User: A phenylalanine, on a helix rich in isoleucines, marks this site on a Clostridium transglycosylase. How does a nanobody meet it?

Target: MLIKHAVCDKCYEHFSVKKLESAVMEDDISVEKNYFVCPSCGKEYVVNYADTEFRQNINRIIAIGDKIAQLRAVIKGKKKVSGEEYVKRYNEFNSLLTEQRKLIDRNKAISQKYKEKYKEEK

Starting nanobody: QVQLQESGGGLVQAGGSLRLSCAASGTISYIIDTGWYRQAPGKERELVAGITRDGSTNYADSVKSRFTISRDNAKNTVYLQMNSLKPEDTAVYYCAATTYFAPDLDYWGQGTQVTVSS

Folding the sequences together gives this model.
Amino acid sequence: MLIKHAVCDKCYEHFSVKKLESAVMEDDISVEKNYFVCPSCGKEYVVNYADTEFRQNINRIIAIGDKIAQLRAVIKGKKKVSGEEYVKRYNEFNSLLTEQRKLIDRNKAISQKYKEKYKEEK
Amino acid sequence: QVQLQESGGGLVQAGGSLRLSCAASGTISYIIDTGWYRQAPGKERELVAGITRDGSTNYADSVKSRFTISRDNAKNTVYLQMNSLKPEDTAVYYCAATTYFAPDLDYWGQGTQVTVSS
């Protein structure tokens, strides 16, 4: 369940959100709108827009997360390595963290761009 | 989508222990953070403990040193070990996760009741 209790700001209906709806945009089939609706008045609440870059970034973000998990064993001393290898792994760990944060921030910017482009009448 | 299911709640005497489980399914590779929250009757929901994808943990001051959050990646399950339980720990405990797909939105479980008797 995504939202236990929401109040529609148009019709004031109280509801819960169990899952997101997804729709491909008519003017650009590479862009998906992910949203939920008020069950009473049908007002849409956009969570994000995902284009091709957004989806590619998700894949890279996940791959980085898996690599970071592996490197953490070395960083926390669970796996003994040489001092030279430790420094190498530590630098790799920090580089990956930086890249992951940049990709997450990029996806927020992508979604915000489409939110401005597809801004709905209130 | 991510689905979360809590288990392990129940009735326990003060000073006792419980272990809560939060089993994740669906697109679990998208999960950034998982946390335990609780809500007592008439009170606001509060964060109890959180664990990040990289294994960092955090705790509310009220449960520090008594509760331990942990993760079993092979089972896709996050645990909350609750020791030295007090009547004020009585609440519905919820598991919640944040994802890379929608970082501003949390996925919630249905909750599990924990009742600590004096």

Model: Every structure and effect here is predicted, and none is measured. With each chain numbered sequentially, the nanobody's CDR3 reaches that phenylalanine, target F54, and nearby strands. CDR1 lies against target I58 and I62, and CDR2 meets target D66 and R72. Each design modifies the parent, the best design so far.

User: What does Y30E do in CDR1?

Model: Y30E is predicted to weaken binding. Y30 packs against target I58 and I62, which are probably poor neighbours for a charged glutamate, though the variant has no reliable pose to confirm this.

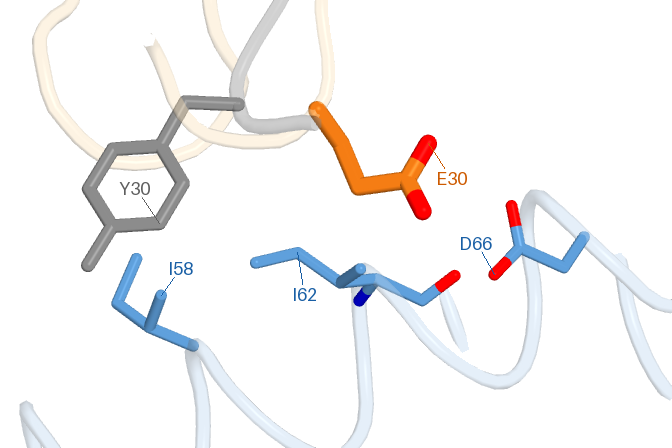
Y30E, overlaid on the parent's pose near target I58, I62 and D66, with the old side chain gray, the new one orange and target residues blue. In every panel, a dashed line is a polar contact in that particular model; only those that persist from model to model count as bonds in the text.

User: And S56R with F101L?

Model: The pair is predicted to be strongly deleterious. S56 only grazes target R72, while F101 rests against target N34 and F54, its backbone hydrogen-bonded to target N48. Charge repulsion or the lost ring could be responsible, but the pose is uncertain.

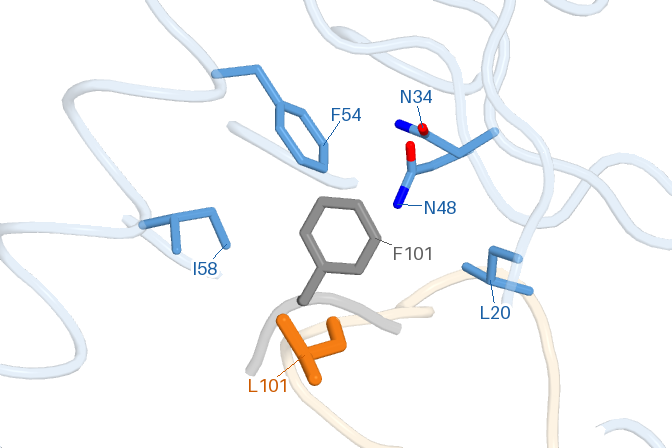
F101L among target N34, N48 and F54.

User: What about D106V in CDR3?

Model: It is predicted to strengthen binding, and this design becomes the parent. D106 brushes target M1 and L2, and valine brushes only L2. Shedding a charge beside nonpolar residues may help, but such faint contacts explain little.

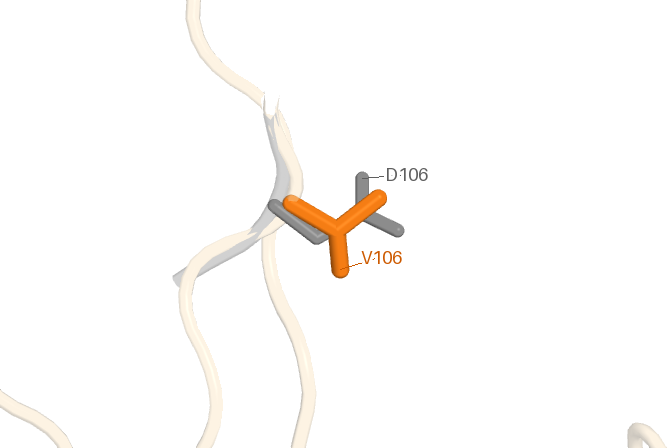
D106V, with no target residue close enough to draw.

User: How do Y100E and P103Y fare?

Model: Together they are predicted to weaken binding greatly, and no dependable pose emerges. Y100 lies on target I61, I62 and I104 and hydrogen-bonds to target Q100, whereas P103 makes no lasting contact. Charge among isoleucines may cost, as may losing proline's rigidity.

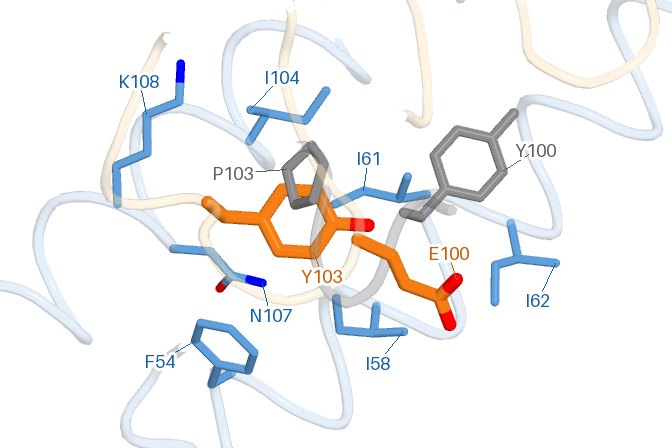
Y100E and P103Y near target I58, I61, I62 and I104.

User: Y30F with Y107H?

Model: A large weakening of binding is predicted. Y30 loses only its hydroxyl beside target I58 and I62, while Y107, against target L2, becomes smaller and more polar. Without a trustworthy pose, the cause stays open.

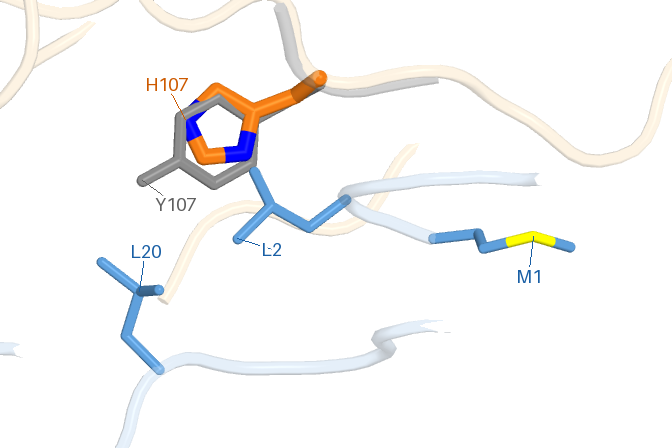
Y107H, overlaid on the parent's pose near target M1, L2 and L20.

User: What happens with Y107F alone?

Model: Y107F is predicted to be highly deleterious, leaving the pose uncertain. Phenylalanine should suit target L2 as well as tyrosine does, so the contacts don't explain this.

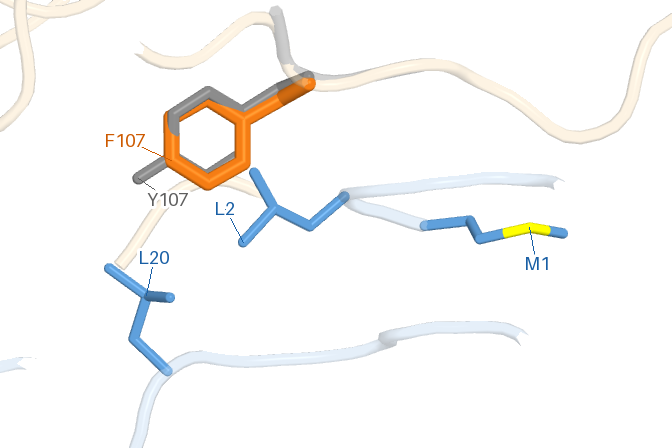
Y107F, overlaid on the parent's pose near target M1, L2 and L20.

User: And D54G with F101Y?

Model: These swaps are predicted to weaken binding sharply, with no reliable pose. Glycine cannot keep the salt bridge from binder D54 to target R72, and tyrosine adds a hydroxyl to the ring beside target N34 and F54. Either could matter.

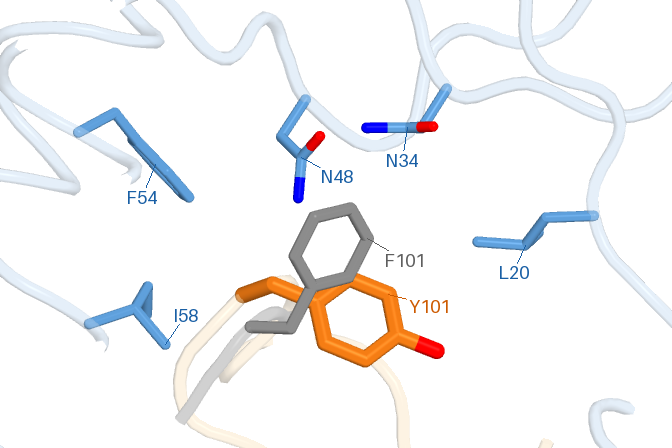
F101Y near target N34, N48 and F54.

User: What does F101W do?

Model: It is predicted to be neutral. Tryptophan keeps the contact with target N34 and the backbone bond to N48, but trades target F54 for L20, apparently an even exchange.

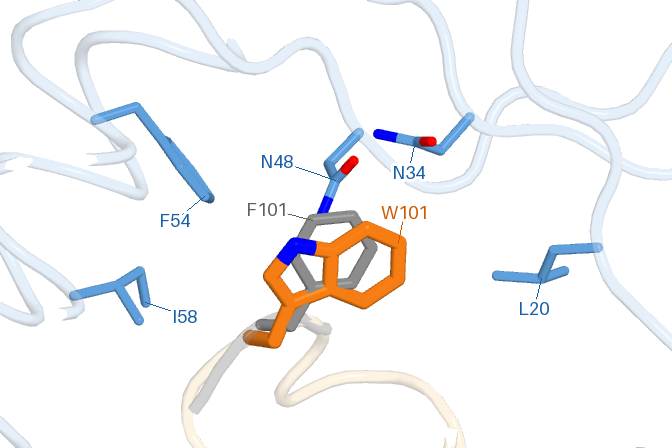
F101W among target L20, N34, N48 and F54.

User: And F101W together with A102F?

Model: This combination is predicted to be beneficial, and both swaps carry forward. A102 only skims target V47 and N48, whereas F102 packs against both, plus L20 and N34. W101 now lies against target E32, A50, F54, R55 and I58. Since tryptophan alone changes little, F102 makes the difference, perhaps by covering the strands and steering its neighbour toward the helix.

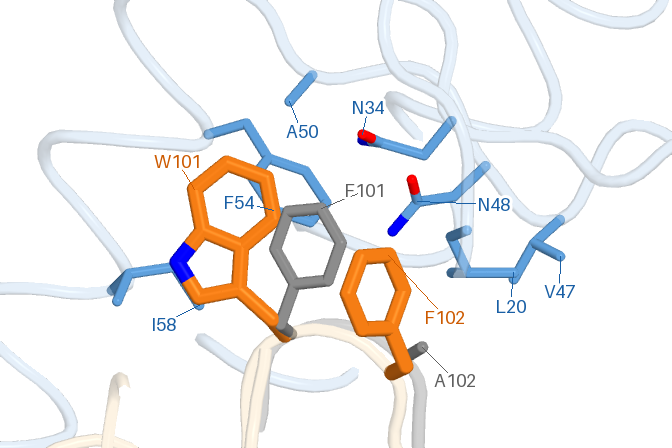
F101W and A102F against target L20, V47, F54 and I58.

User: What about W101R with V106I?

Model: The design is predicted to be severely deleterious, and its pose is unresolved. Arginine puts a positive charge near target R55 and removes W101's broad ring, a likelier cause than enlarging V106, which hardly reaches target M1 and L2.

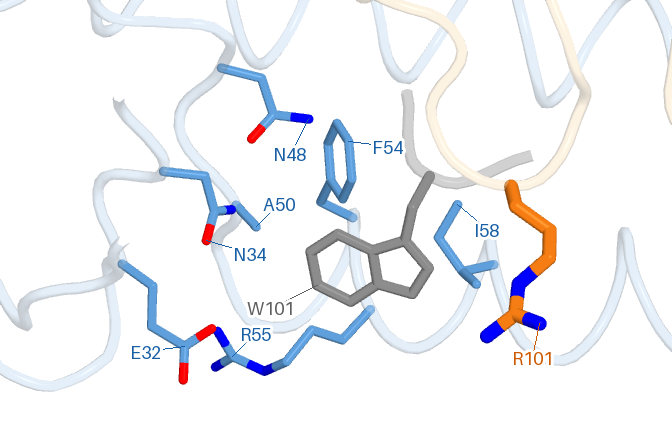
W101R near target E32, F54, R55 and I58.

User: How does S56P fare in CDR2?

Model: S56P is predicted to leave binding about the same, so the parent stays. Serine's hydrogen bond to target R72 gives way to proline packing against it, which may compensate.

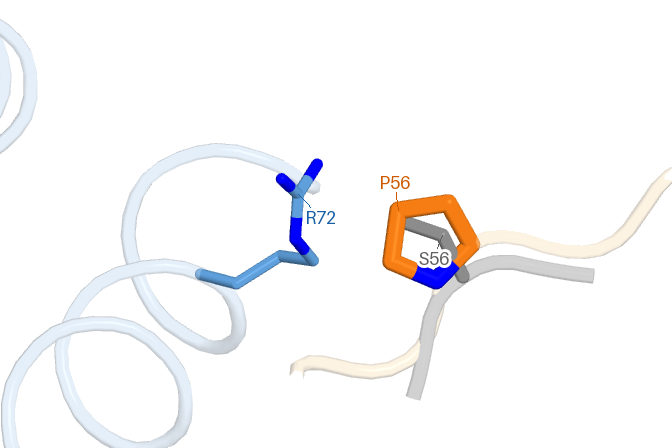
S56P beside target R72.

User: Y100I with Y107W?

Model: The predicted effect is neutral. Isoleucine keeps target I61 and I104, trades I62 for I58, and cannot hydrogen-bond to target Q100. W107 only brushes target L2, where Y107 packs. Neither tyrosine seems indispensable here.

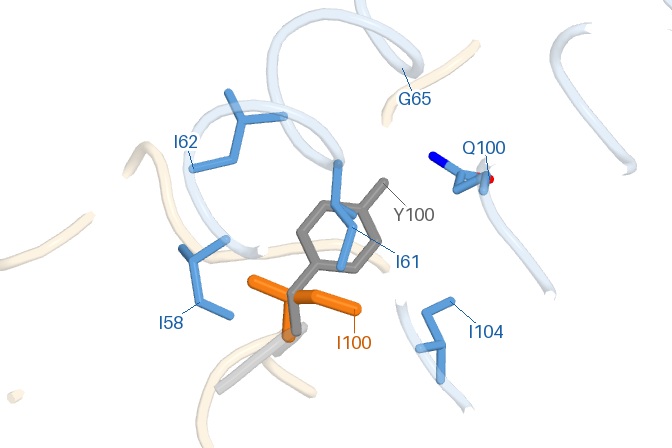
Y100I among target I58, I61, Q100 and I104.

User: And S56P with F102I?

Model: Binding is predicted to weaken greatly, and no pose is dependable. S56P alone is tolerated beside target R72, so suspicion falls on F102I. Isoleucine probably cannot span target L20, N34, V47 and N48 as the ring does.

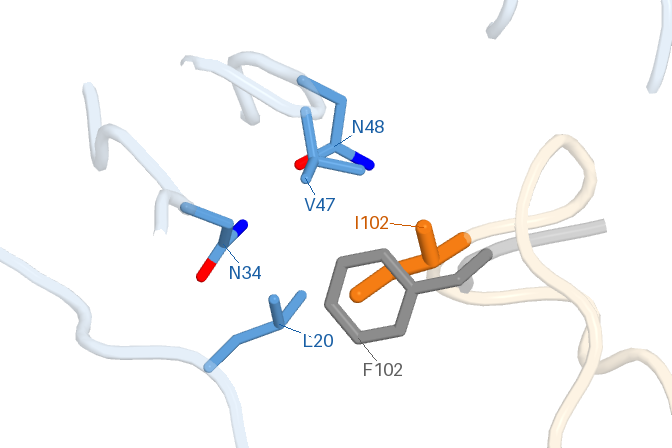
F102I near target L20, N34, V47 and N48.

User: What do Y100A and Y107F do?

Model: They are predicted to strengthen binding, giving a new parent with a shifted pose. A100 only grazes target I58 and I61, and F107 moves from target L2 to M1 and I3. Binder R53 gives up its salt bridge with target D66 for hydrogen bonds to target Q100 and the backbone of L97. Removing bulk may permit this shift, though neither swap is tested alone on this parent.

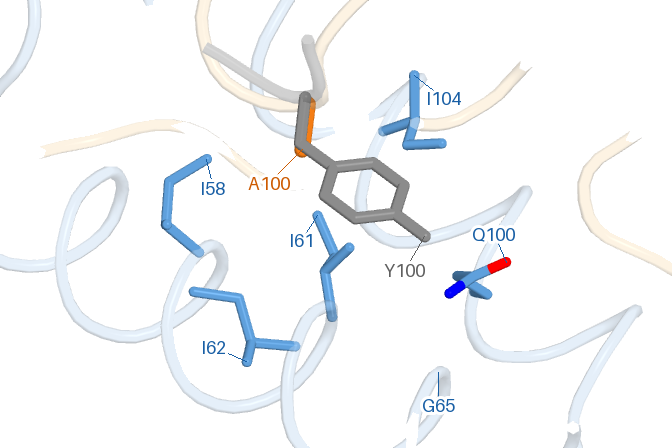
Y100A near target I58, I61, I62 and Q100.

User: What about S56P with A100Y?

Model: That pair is predicted to be strongly deleterious. P56 gains contact with target R72, and Y100 regains target I61, I104 and Q100, but the pose shifts and binder R53 loses its bonds to target L97 and Q100. Tyrosine may displace that arrangement, although proline could contribute.

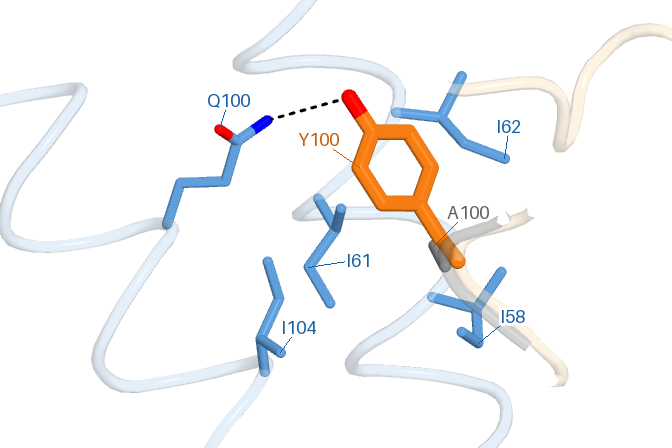
A100Y near target I61, Q100 and I104.

User: G55Q with P103L?

Model: A large loss of binding strength is predicted. Q55 gains packing and a backbone bond with target R72, which glycine only skims. L103 keeps proline's contact with target I104 but loses K108, and binder D104 loses its salt bridge to that lysine. Replacing glycine and proline may disturb both loops.

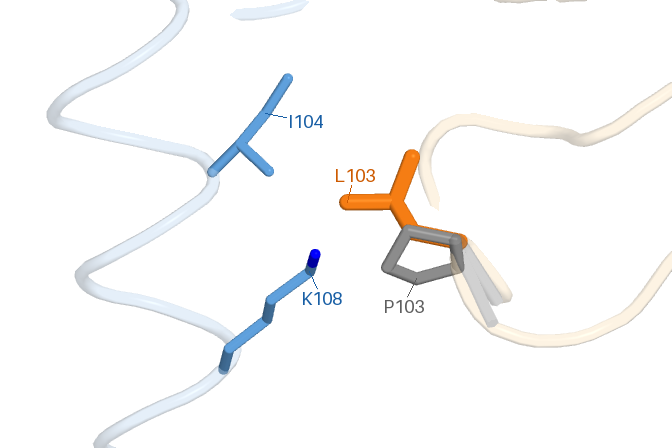
P103L beside target I104 and K108.

User: How does D54N fare?

Model: It is predicted to be neutral. Binder residue 54 keeps its backbone bond to target R72 and moves from target F93 and L97 to I68 as the pose shifts. Its charge seems dispensable in this parent.

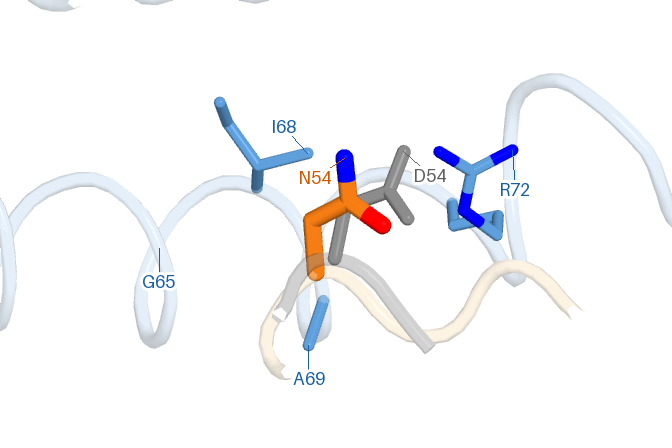
D54N near target I68, A69 and R72, with the old binder overlaid on the new pose.

User: And I28T together with D54N?

Model: This design is predicted to be beneficial and becomes the parent. N54 again meets target I68 and R72, and binder R53 settles against target I62 and G65. Comparison with D54N alone points to I28T, yet neither residue at this CDR1 position holds a contact, so any effect is presumably indirect.

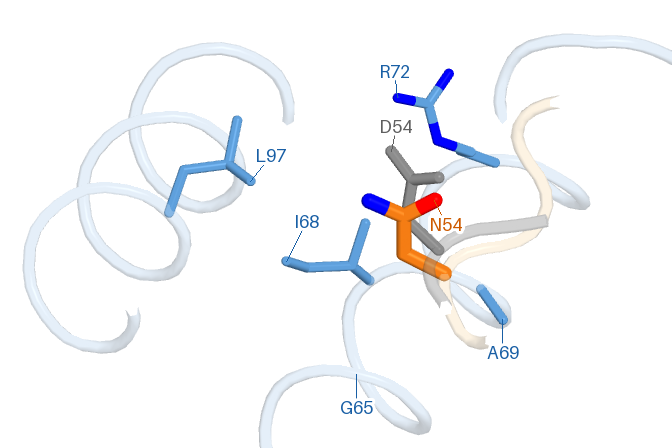
D54N near target G65, I68 and R72, with the old binder overlaid on the new pose.

User: What about R53A with F107I?

Model: These are predicted to weaken binding substantially. Alanine loses R53's packing on target I62 and G65 and its salt bridge with D66, while I107 still touches target L2, as F107 does. The missing arginine is the likelier cause, though it is not isolated.

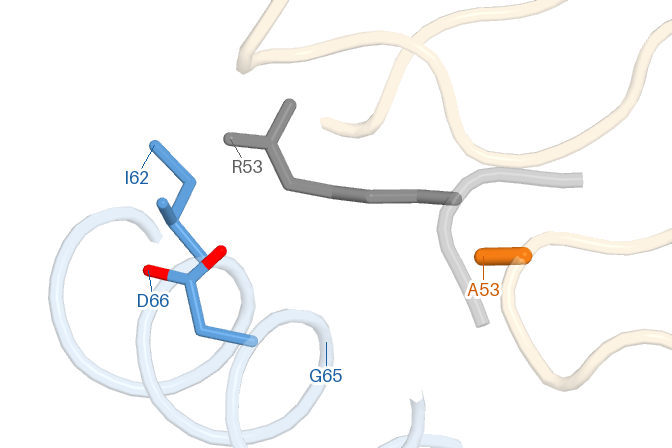
R53A near target I62, G65 and D66.

User: Which design is best overall?

Model: The one carrying I28T, D54N, Y100A, F101W, A102F, D106V and Y107F. It is predicted to bind far more strongly than the start, with a confidently modelled interface.

Final nanobody: QVQLQESGGGLVQAGGSLRLSCAASGTTSYIIDTGWYRQAPGKERELVAGITRNGSTNYADSVKSRFTISRDNAKNTVYLQMNSLKPEDTAVYYCAATTAWFPDLVFWGQGTQVTVSS

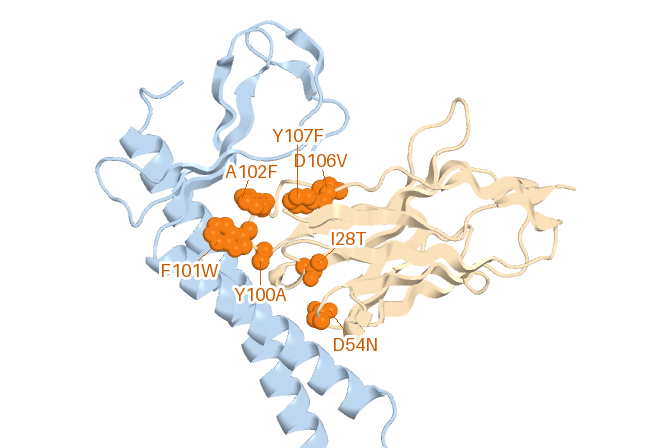
The final complex, with the target pale blue, the binder pale orange and the changed side chains as orange spheres.

User: What does this target want from a binder?

Model: The predictions favor two large rings in CDR3: W101 against target F54 and I58, with its backbone bonded to N48, and F102 over target L20 and V47. Nonpolar L105 and F107 meet target L20, V47 and L2, and framework W108 pairs its backbone with target M1. Along the helix, they favor Y30 and a small A100 against the isoleucines, R53 opposite target D66, and a backbone bond from N54 to target R72.

They disfavor glutamate at binder position 30 and, on the evidence of paired swaps, charge at 100 or 101, a smaller residue at 53 or 102, and replacing G55 and P103 together. Context matters too: Y107F is predicted to be deleterious on an early parent, yet belongs to the best design.